Researcher: The target is the bacterial lichenan-specific phosphotransferase enzyme IIB component: MMKKIILCCMAGMSTSMLVKKMQQAADEANIDCDINAVSADQIKSNLNGTDVVLLGPQIKYKLPEIKKICDEMNVPCDVINMLDYGAMNGKKVLDFAITISK

The starting nanobody, numbered sequentially along its chain, is: QVKLEESGGGLVQAGGSLRLSCAASERISDSYAMAWFRQAPGAEREFVAVIRLGLGTTYYADSVKGRFTISRDNAKVTVYLQMNNLKREDTAVYFCAVAVLPVGLLRPEKYDYWGQGTQVTVSS

Backbone model:
């Protein structure tokens, strides 16, 4: 079953690299994942069919707003650990995502 | 088939600490997760904490963040829940559980094996 994972971060190369490393980890583990990054403004329009939303630590202050939107759609939402994000640890971030996902 | 046995429950005053243990009957695969849930009288089972046995990824219910710590031994046979600064609302039967397919682990229906529970009672 495919898991749809959305990362919500400020746009940039760090986010794109984390998505790539998460996809690599999913492929190595034979986990069928659709992993995409969107801006905070695009969250509501992207929640249909989404299993989990993860926020980058730099926008942790947006968690109350974004979690309220996600809760309306019964989509789990939380913030990525700062150390894992900074290290681009795709395996740990994927682990976190699938732990809390639908 | 994994059998789970909880221990370490008891009566403690508010502000106190307890450490729960969950012993598995055999070594648990790195691909599994182990968790604690709790159930107060008249309530449904509530997620407390989970640890993924491979990478050691942890997650906590908001109500226990900063007060409870889930950990494991190196043999991955025993999982612990260190409970600090206990409050009356922490009073419940605490259950250990194992998920073979560790996805969506905040929900009790995702867990395949359960212990019988250990009572934690926090008095004022």
């Amino acid at each position: 079953m495919m898991k749809k994972i959305i990362l919500c971060c400020m746009a940039g190369m760090s986010t794109s690299m984390l998505v790539k490393k998460m996809q690599q980890a999913a492929d190595e583990a034979n986990i069928d994942c659709d992993i995409n990054a969107v801006s905070a403004d695009q969250i509501k329009s992207n929640l249909n069919g989404t299993d989990v939303v993860l926020l980058g630590p730099q926008i942790k202050y947006k968690l109350p707003e974004i979690k309220k939107i996600c809760d309306e759609m019964n989509v789990p939402c939380d913030v990525i650990n700062m150390l894992d994000y900074g290290a681009m640890n795709g395996k740990k971030v994927l682990d976190f995502a699938i732990t809390i996902s639908k | 088939q994994v059998k789970l046995e909880e221990s370490g429950g008891g009566l403690v005053q508010a502000g106190g600490s307890l450490r729960l243990s969950c012993a598995a009957s055999e070594r648990i695969s790195d691909s599994y997760a182990m968790a604690w849930f709790r159930q107060a009288p008249g309530a449904e089972r509530e997620f407390v904490a989970v640890i993924r046995l491979g990478l050691g990824t942890t997650y906590y219910a908001d109500s226990v963040k900063g007060r409870f710590t889930i950990s494991r031994d190196n043999a991955k046979v025993t999982v612990y829940l260190q409970m600090n600064n206990l409050k009356r609302e922490d009073t419940a039967v605490y259950f250990c559980a194992v998920a073979v397919l560790p996805v969506g682990l905040l929900r009790p229906e995702k867990y395949d094996y359960w212990g019988q529970g250990t009572q934690v009672t926090v008095s004022s």

Modeller: None of these nanobodies has been made or assayed, so every structure and outcome is a computed prediction.

Researcher: What does Arg52 to Thr do in the binder's CDR2?

Modeller: It is predicted to be beneficial, and becomes the running best. Arg52 forms a salt bridge with the target's Asp95 and reaches its Ile98 and Thr99. Threonine only nestles against Asp95 and hydrogen-bonds to it, while binder Leu55 gains a backbone hydrogen bond to target Lys92. A short polar group may let the loop sit better against this helix.

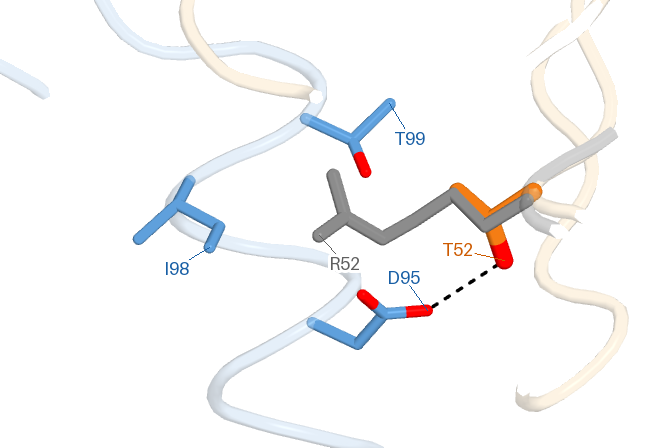
Arg52 to Thr beside Asp95, Ile98 and Thr99, with the old side chain gray, the new one orange and target residues blue. In every panel, a dashed line is a polar contact in that particular model; the text follows the consensus of the predictions, so the two can differ.

Researcher: And Gly56 to Asp, in the same loop?

Modeller: Binding is predicted to weaken. Glycine has no lasting contact, and aspartate only grazes target Lys92. Binder Tyr32 gains contacts, but Leu55 and Gly104 lose backbone hydrogen bonds and framework Lys65 loses its salt bridge to target Asp78, which may outweigh the gain.

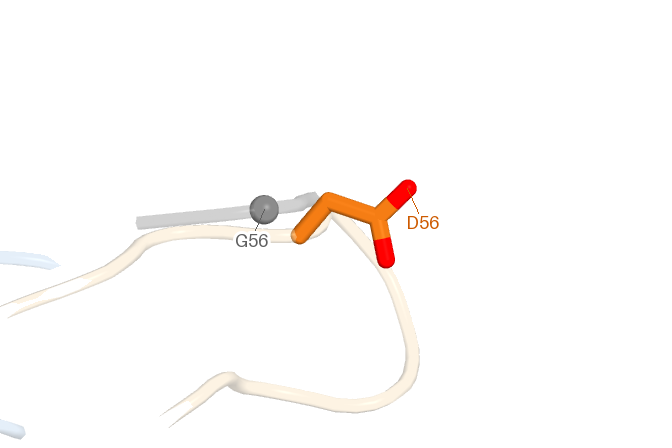
Gly56 to Asp, with no target residue near enough to draw.

Researcher: What about Arg107 to Lys in CDR3?

Modeller: That is predicted to be neutral, and is not kept. The charge is conserved, and neither side chain steadily engages the target.

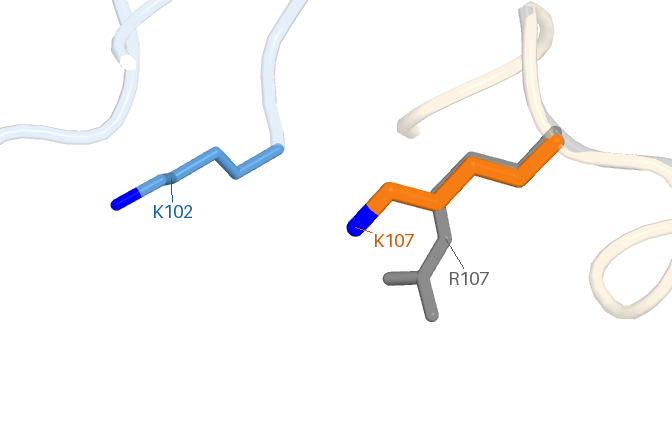
Arg107 to Lys, with target Lys102.

Researcher: Suppose we combine Leu55 to Ile, Tyr59 to Ser and Leu105 to Tyr.

Modeller: The mutant is predicted to bind far more weakly, with no reliable placement on the target. In the running best, Leu55 lies against target Lys91, Lys92 and Asp95. Tyr59 hydrogen-bonds to target Asp78 and covers Phe96 and Ile100, while Leu105 pairs its backbone with target Thr99. Serine cannot replace a ring's surface, but any of these mutations could be responsible.

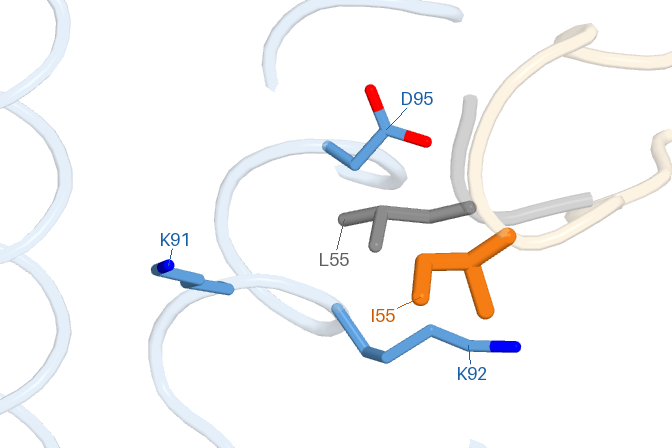
Leu55 to Ile, overlaid on the earlier pose, with target Lys91, Lys92 and Asp95.

Researcher: How about Thr52 to Arg, Thr57 to Leu and Leu105 to His?

Modeller: These are predicted to be strongly deleterious, leaving the binding mode uncertain. Both threonines hydrogen-bond to target Asp95, which leucine's side chain cannot do. The starting design accommodates Arg52, so I suspect the other mutations more.

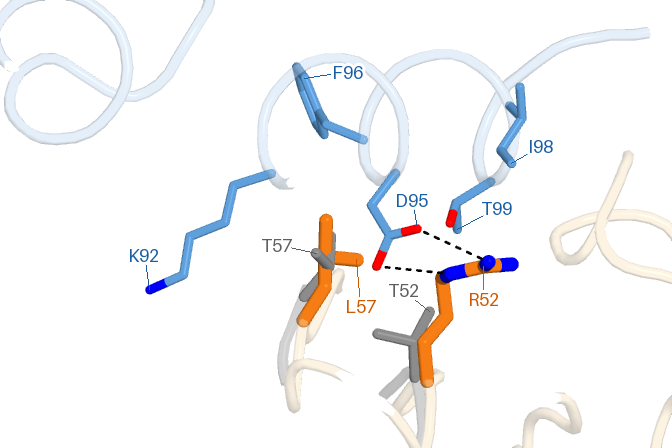
Thr57 to Leu and Thr52 to Arg, with target Lys92, Asp95, Phe96, Ile98 and Thr99.

Researcher: Does Leu106 to Ile matter, in CDR3?

Modeller: Yes, it is predicted to bind more weakly. Leucine rests against target Ile100, whereas isoleucine merely brushes that residue and Thr99, although binder Gly104 gains a backbone hydrogen bond. Branching nearer the backbone probably suits this hydrophobic spot less well.

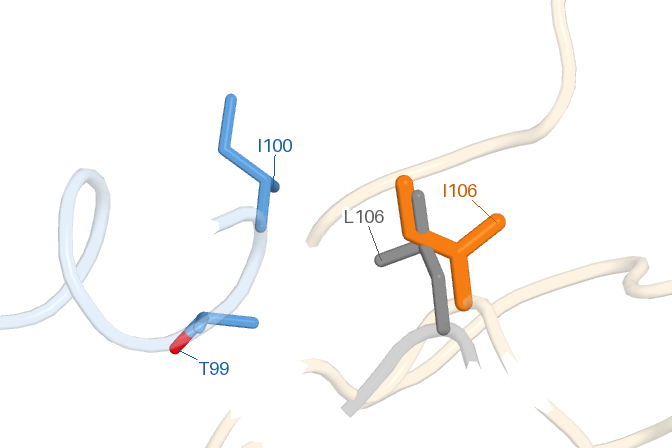
Leu106 to Ile, with target Thr99 and Ile100.

Researcher: What of Tyr59 to Asn, Gly104 to Met and Leu105 to Gln?

Modeller: Much weaker binding is predicted, and no dependable complex emerges. Gly104 makes a backbone hydrogen bond with target Ile98, so methionine may crowd a close approach. The Tyr59 ring disappears too, so the causes cannot be separated.

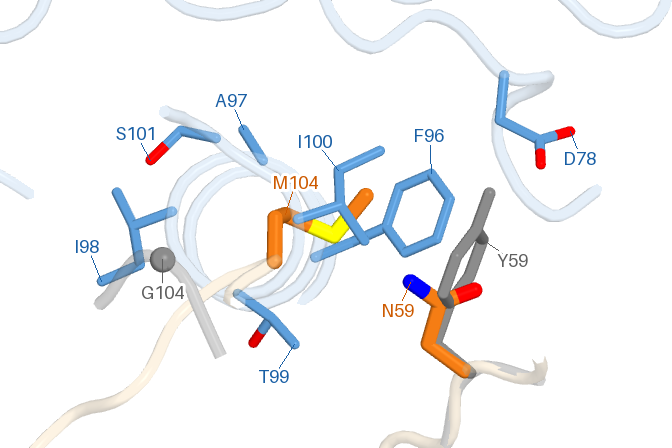
Gly104 to Met and Tyr59 to Asn, overlaid on the earlier pose, with target Asp78 and Phe96 through Ser101.

Researcher: And the binder's Pro102 to Thr?

Modeller: It is predicted to be deleterious. Proline only skims target Ile98 and Thr99, and threonine skims Ile98. Yet binder Leu55, Gly104 and Leu105 lose backbone hydrogen bonds, despite some new packing elsewhere. Proline's rigidity probably holds CDR3 in a useful shape.

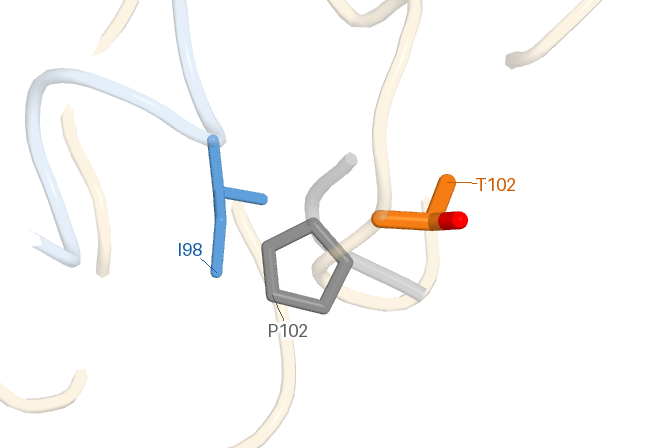
Pro102 to Thr, with target Ile98.

Researcher: Take Tyr59 to Asp, Val103 to Ala and Leu105 to Phe together.

Modeller: They are predicted to weaken binding greatly, with no trustworthy arrangement. Aspartate would put a negative charge where tyrosine meets target Asp78, alanine shortens a side chain touching target Ile98, and phenylalanine adds bulk by Thr99. Each could contribute.

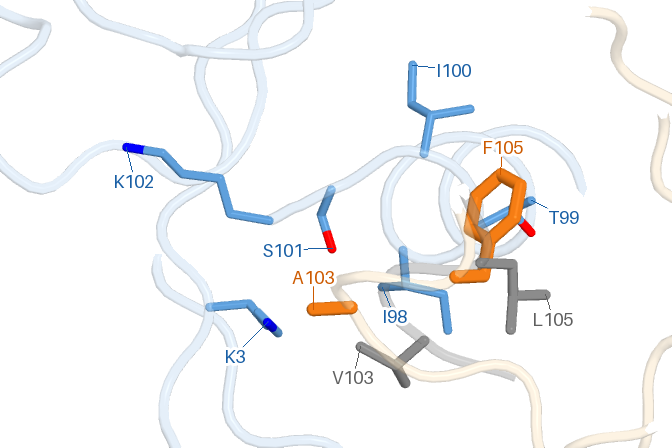
Val103 to Ala and Leu105 to Phe, overlaid on the earlier pose, with target Lys3 and Ile98 through Lys102.

Researcher: What happens with Leu55 to Phe, Tyr59 to Phe and Pro102 to Leu?

Modeller: The combination is predicted to be highly deleterious, and its placement is uncertain. Phe59 keeps the ring but lacks the hydroxyl that bonds to target Asp78. Position 55 also grows and the proline goes, so this does not isolate the hydroxyl's value.

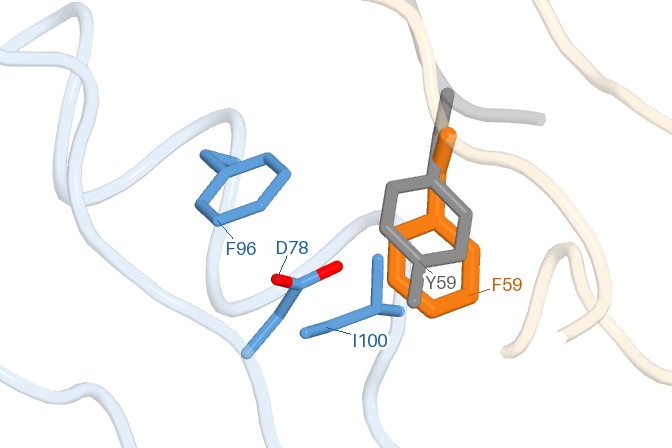
Tyr59 to Phe, with target Asp78, Phe96 and Ile100.

Researcher: And Gly56 to Asp, Val103 to Arg and Leu105 to Thr?

Modeller: This mutant is predicted to bind more tightly, and all its mutations enter the running best. Thr105 retains the backbone pairing with target Thr99 and adds a side-chain hydrogen bond to that residue's backbone. Arg103 trades valine's packing for glancing contact with target Lys3, Ile98 and Ser101, while binder Tyr32 engages target Asp95 and Ile98. The Thr105 hydroxyl is a plausible contributor, but is not isolated. Asp56, unfavorable alone, still only grazes target Lys92.

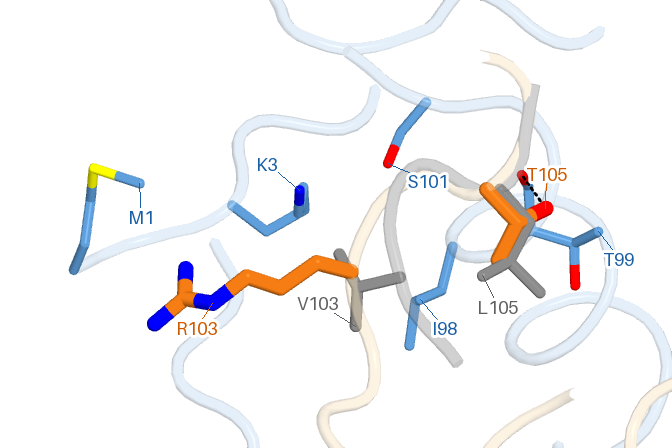
Val103 to Arg and Leu105 to Thr, with target Met1, Lys3, Ile98, Thr99 and Ser101.

Researcher: What does Leu55 to Arg do?

Modeller: It is predicted to bind much more weakly, without a credible docked structure. Leucine lies along target Lys91 and Lys92, whose stems offer nonpolar surface. Arginine would bring a positive charge close to theirs, which may explain the loss.

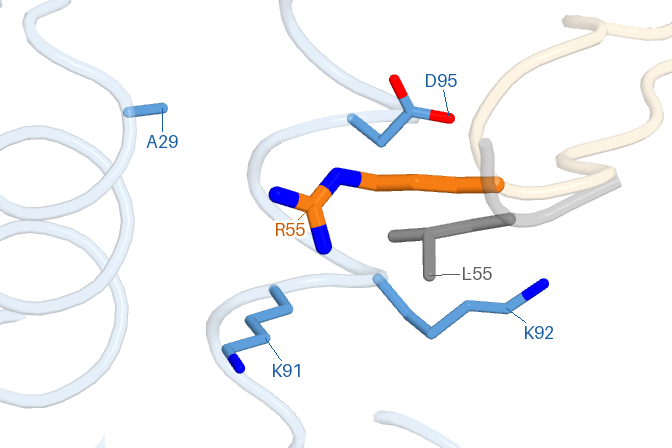
Leu55 to Arg, with target Ala29, Lys91, Lys92 and Asp95.

Researcher: And Thr57 to Ser?

Modeller: The mutation is predicted to be strongly deleterious. Serine keeps the hydrogen bond to target Asp95, but leans against that residue instead of Phe96, and binder Tyr32 loses its bond to the backbone of target Thr99. Threonine's methyl group seems to matter for seating the loop.

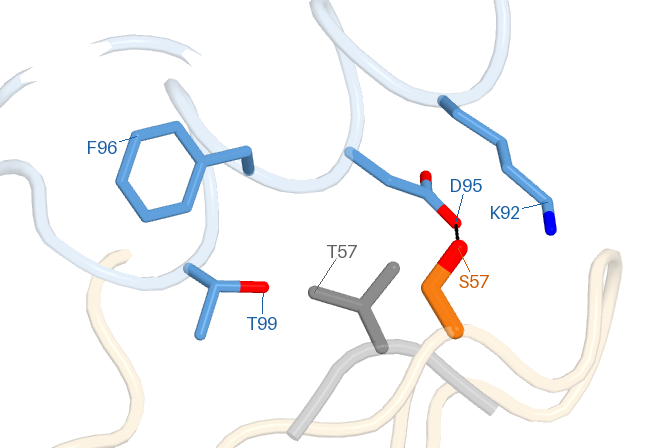
Thr57 to Ser, with target Lys92, Asp95, Phe96 and Thr99.

Researcher: How do Tyr32 to Ser, Thr105 to Gly and Lys110 to Glu fare?

Modeller: Far weaker binding is predicted. In CDR1, Tyr32 hydrogen-bonds to target Asp95 and Thr99 and touches Ile98, while serine holds none of them. Gly105 loses threonine's hydrogen bonds to Thr99, and Glu110 loses a faint contact with target Lys102. The lost bonds are likely costly, though their shares are unknown.

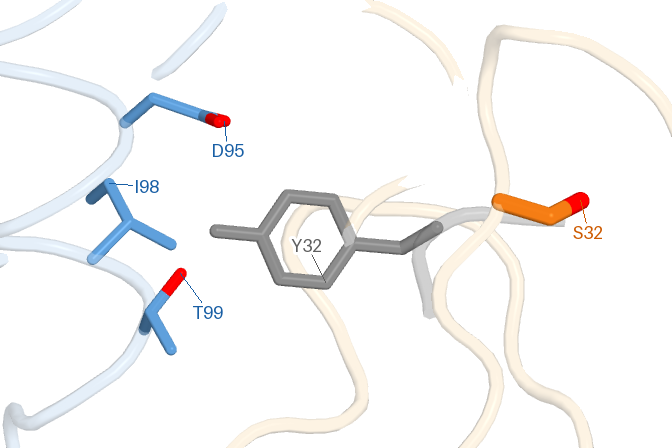
Tyr32 to Ser, with target Asp95, Ile98 and Thr99.

Researcher: What about Val50 to Ser in CDR2?

Modeller: It is predicted to be very deleterious, with no settled binding mode. Valine only brushes target Thr99, so its contacts don't explain this. It may support the nanobody's own structure.

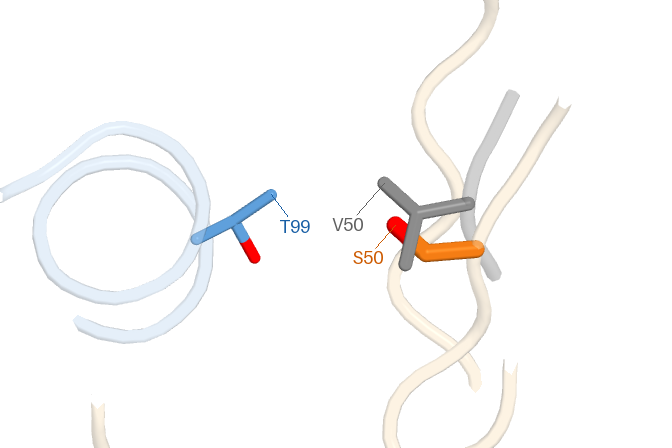
Val50 to Ser, with target Thr99.

Researcher: And Thr57 to Leu by itself?

Modeller: That is predicted to bind far more weakly, and cannot be placed reliably. Leucine is larger and has no hydroxyl for target Asp95. Taken with serine, it suggests this site wants both a hydrogen bond and a compact nonpolar contact with target Phe96.

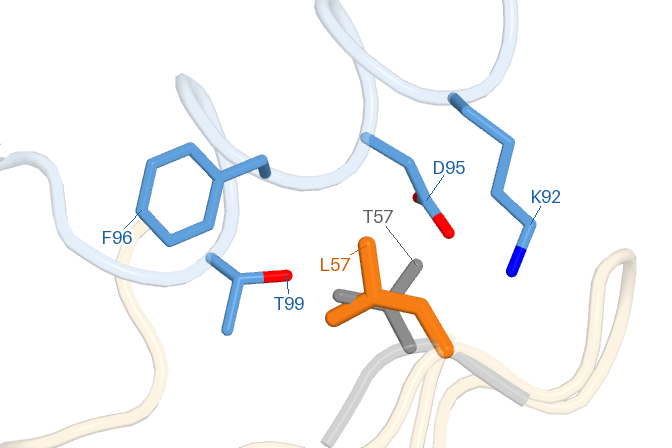
Thr57 to Leu, with target Lys92, Asp95, Phe96 and Thr99.

Researcher: What does Val100 to Lys do in the binder's CDR3?

Modeller: It is predicted to be beneficial, and joins the running best. Neither residue steadily touches the target. Binder Tyr59 regains packing against target Asp78, while Tyr32 lets go of target Asp95 and Ile98. These contacts don't clearly explain the gain, which may be indirect.

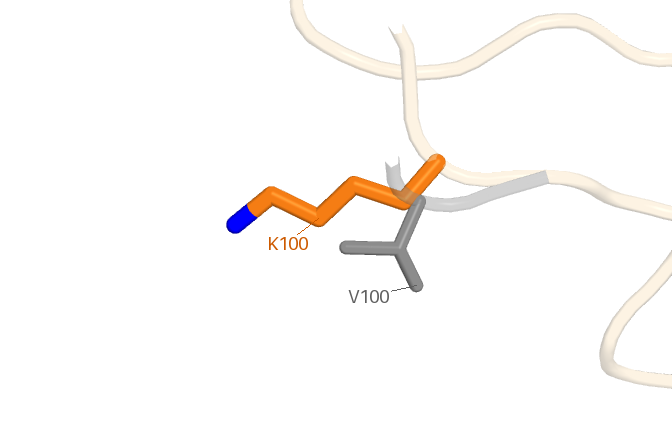
Val100 to Lys, with no target residue near enough to draw.

Researcher: And Tyr59 to Ile, Gly104 to Glu and Leu106 to Ser?

Modeller: The mutant is predicted to bind much more weakly, with its position in doubt. It removes the Tyr59 ring and the leucine, both of which cover target Ile100, and adds a charged side chain where Gly104 skims the target. No mutation can be singled out.

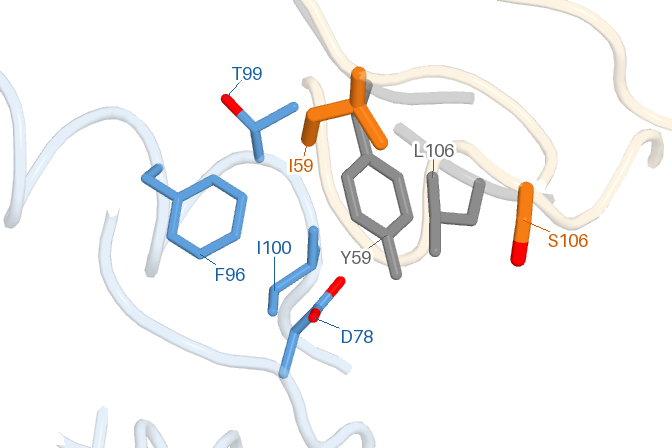
Tyr59 to Ile and Leu106 to Ser, with target Asp78, Phe96, Thr99 and Ile100.

Researcher: Which design is best overall?

Modeller: The one carrying Arg52 to Thr, Gly56 to Asp, Val100 to Lys, Val103 to Arg and Leu105 to Thr. It has a confidently modelled interface and is predicted to bind far more tightly than the start.

Its sequence is: QVKLEESGGGLVQAGGSLRLSCAASERISDSYAMAWFRQAPGAEREFVAVITLGLDTTYYADSVKGRFTISRDNAKVTVYLQMNNLKREDTAVYFCAVAKLPRGTLRPEKYDYWGQGTQVTVSS

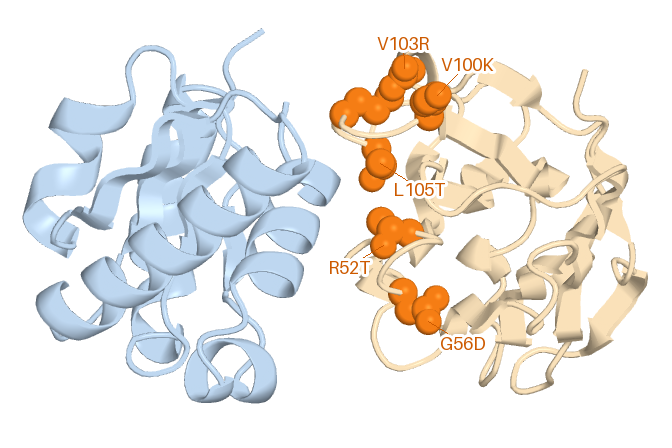
The final complex, with the target pale blue, the binder pale orange and the changed side chains as orange spheres.

Researcher: So what does this target want from a binder?

Modeller: The predictions favor a close fit along the target's helix from Lys91 to Ile100. In CDR2, that means threonines at 52 and 57 hydrogen-bonding to target Asp95, with Thr57 also touching Phe96, and nonpolar Leu55 along the target's lysines. Tyr59 spans target Asp78, Phe96 and Ile100, though it is never mutated alone.

In CDR3, they favor rigid Pro102 against target Ile31 and Ile98, Leu106 against Ile100 and, less certainly, Thr105 bonding to the backbone of target Thr99. They disfavor positive charge at binder position 55, serine at 50, and shrinking or enlarging Thr57. Side chains at Gly104 also look risky, though they appear only in combined mutants.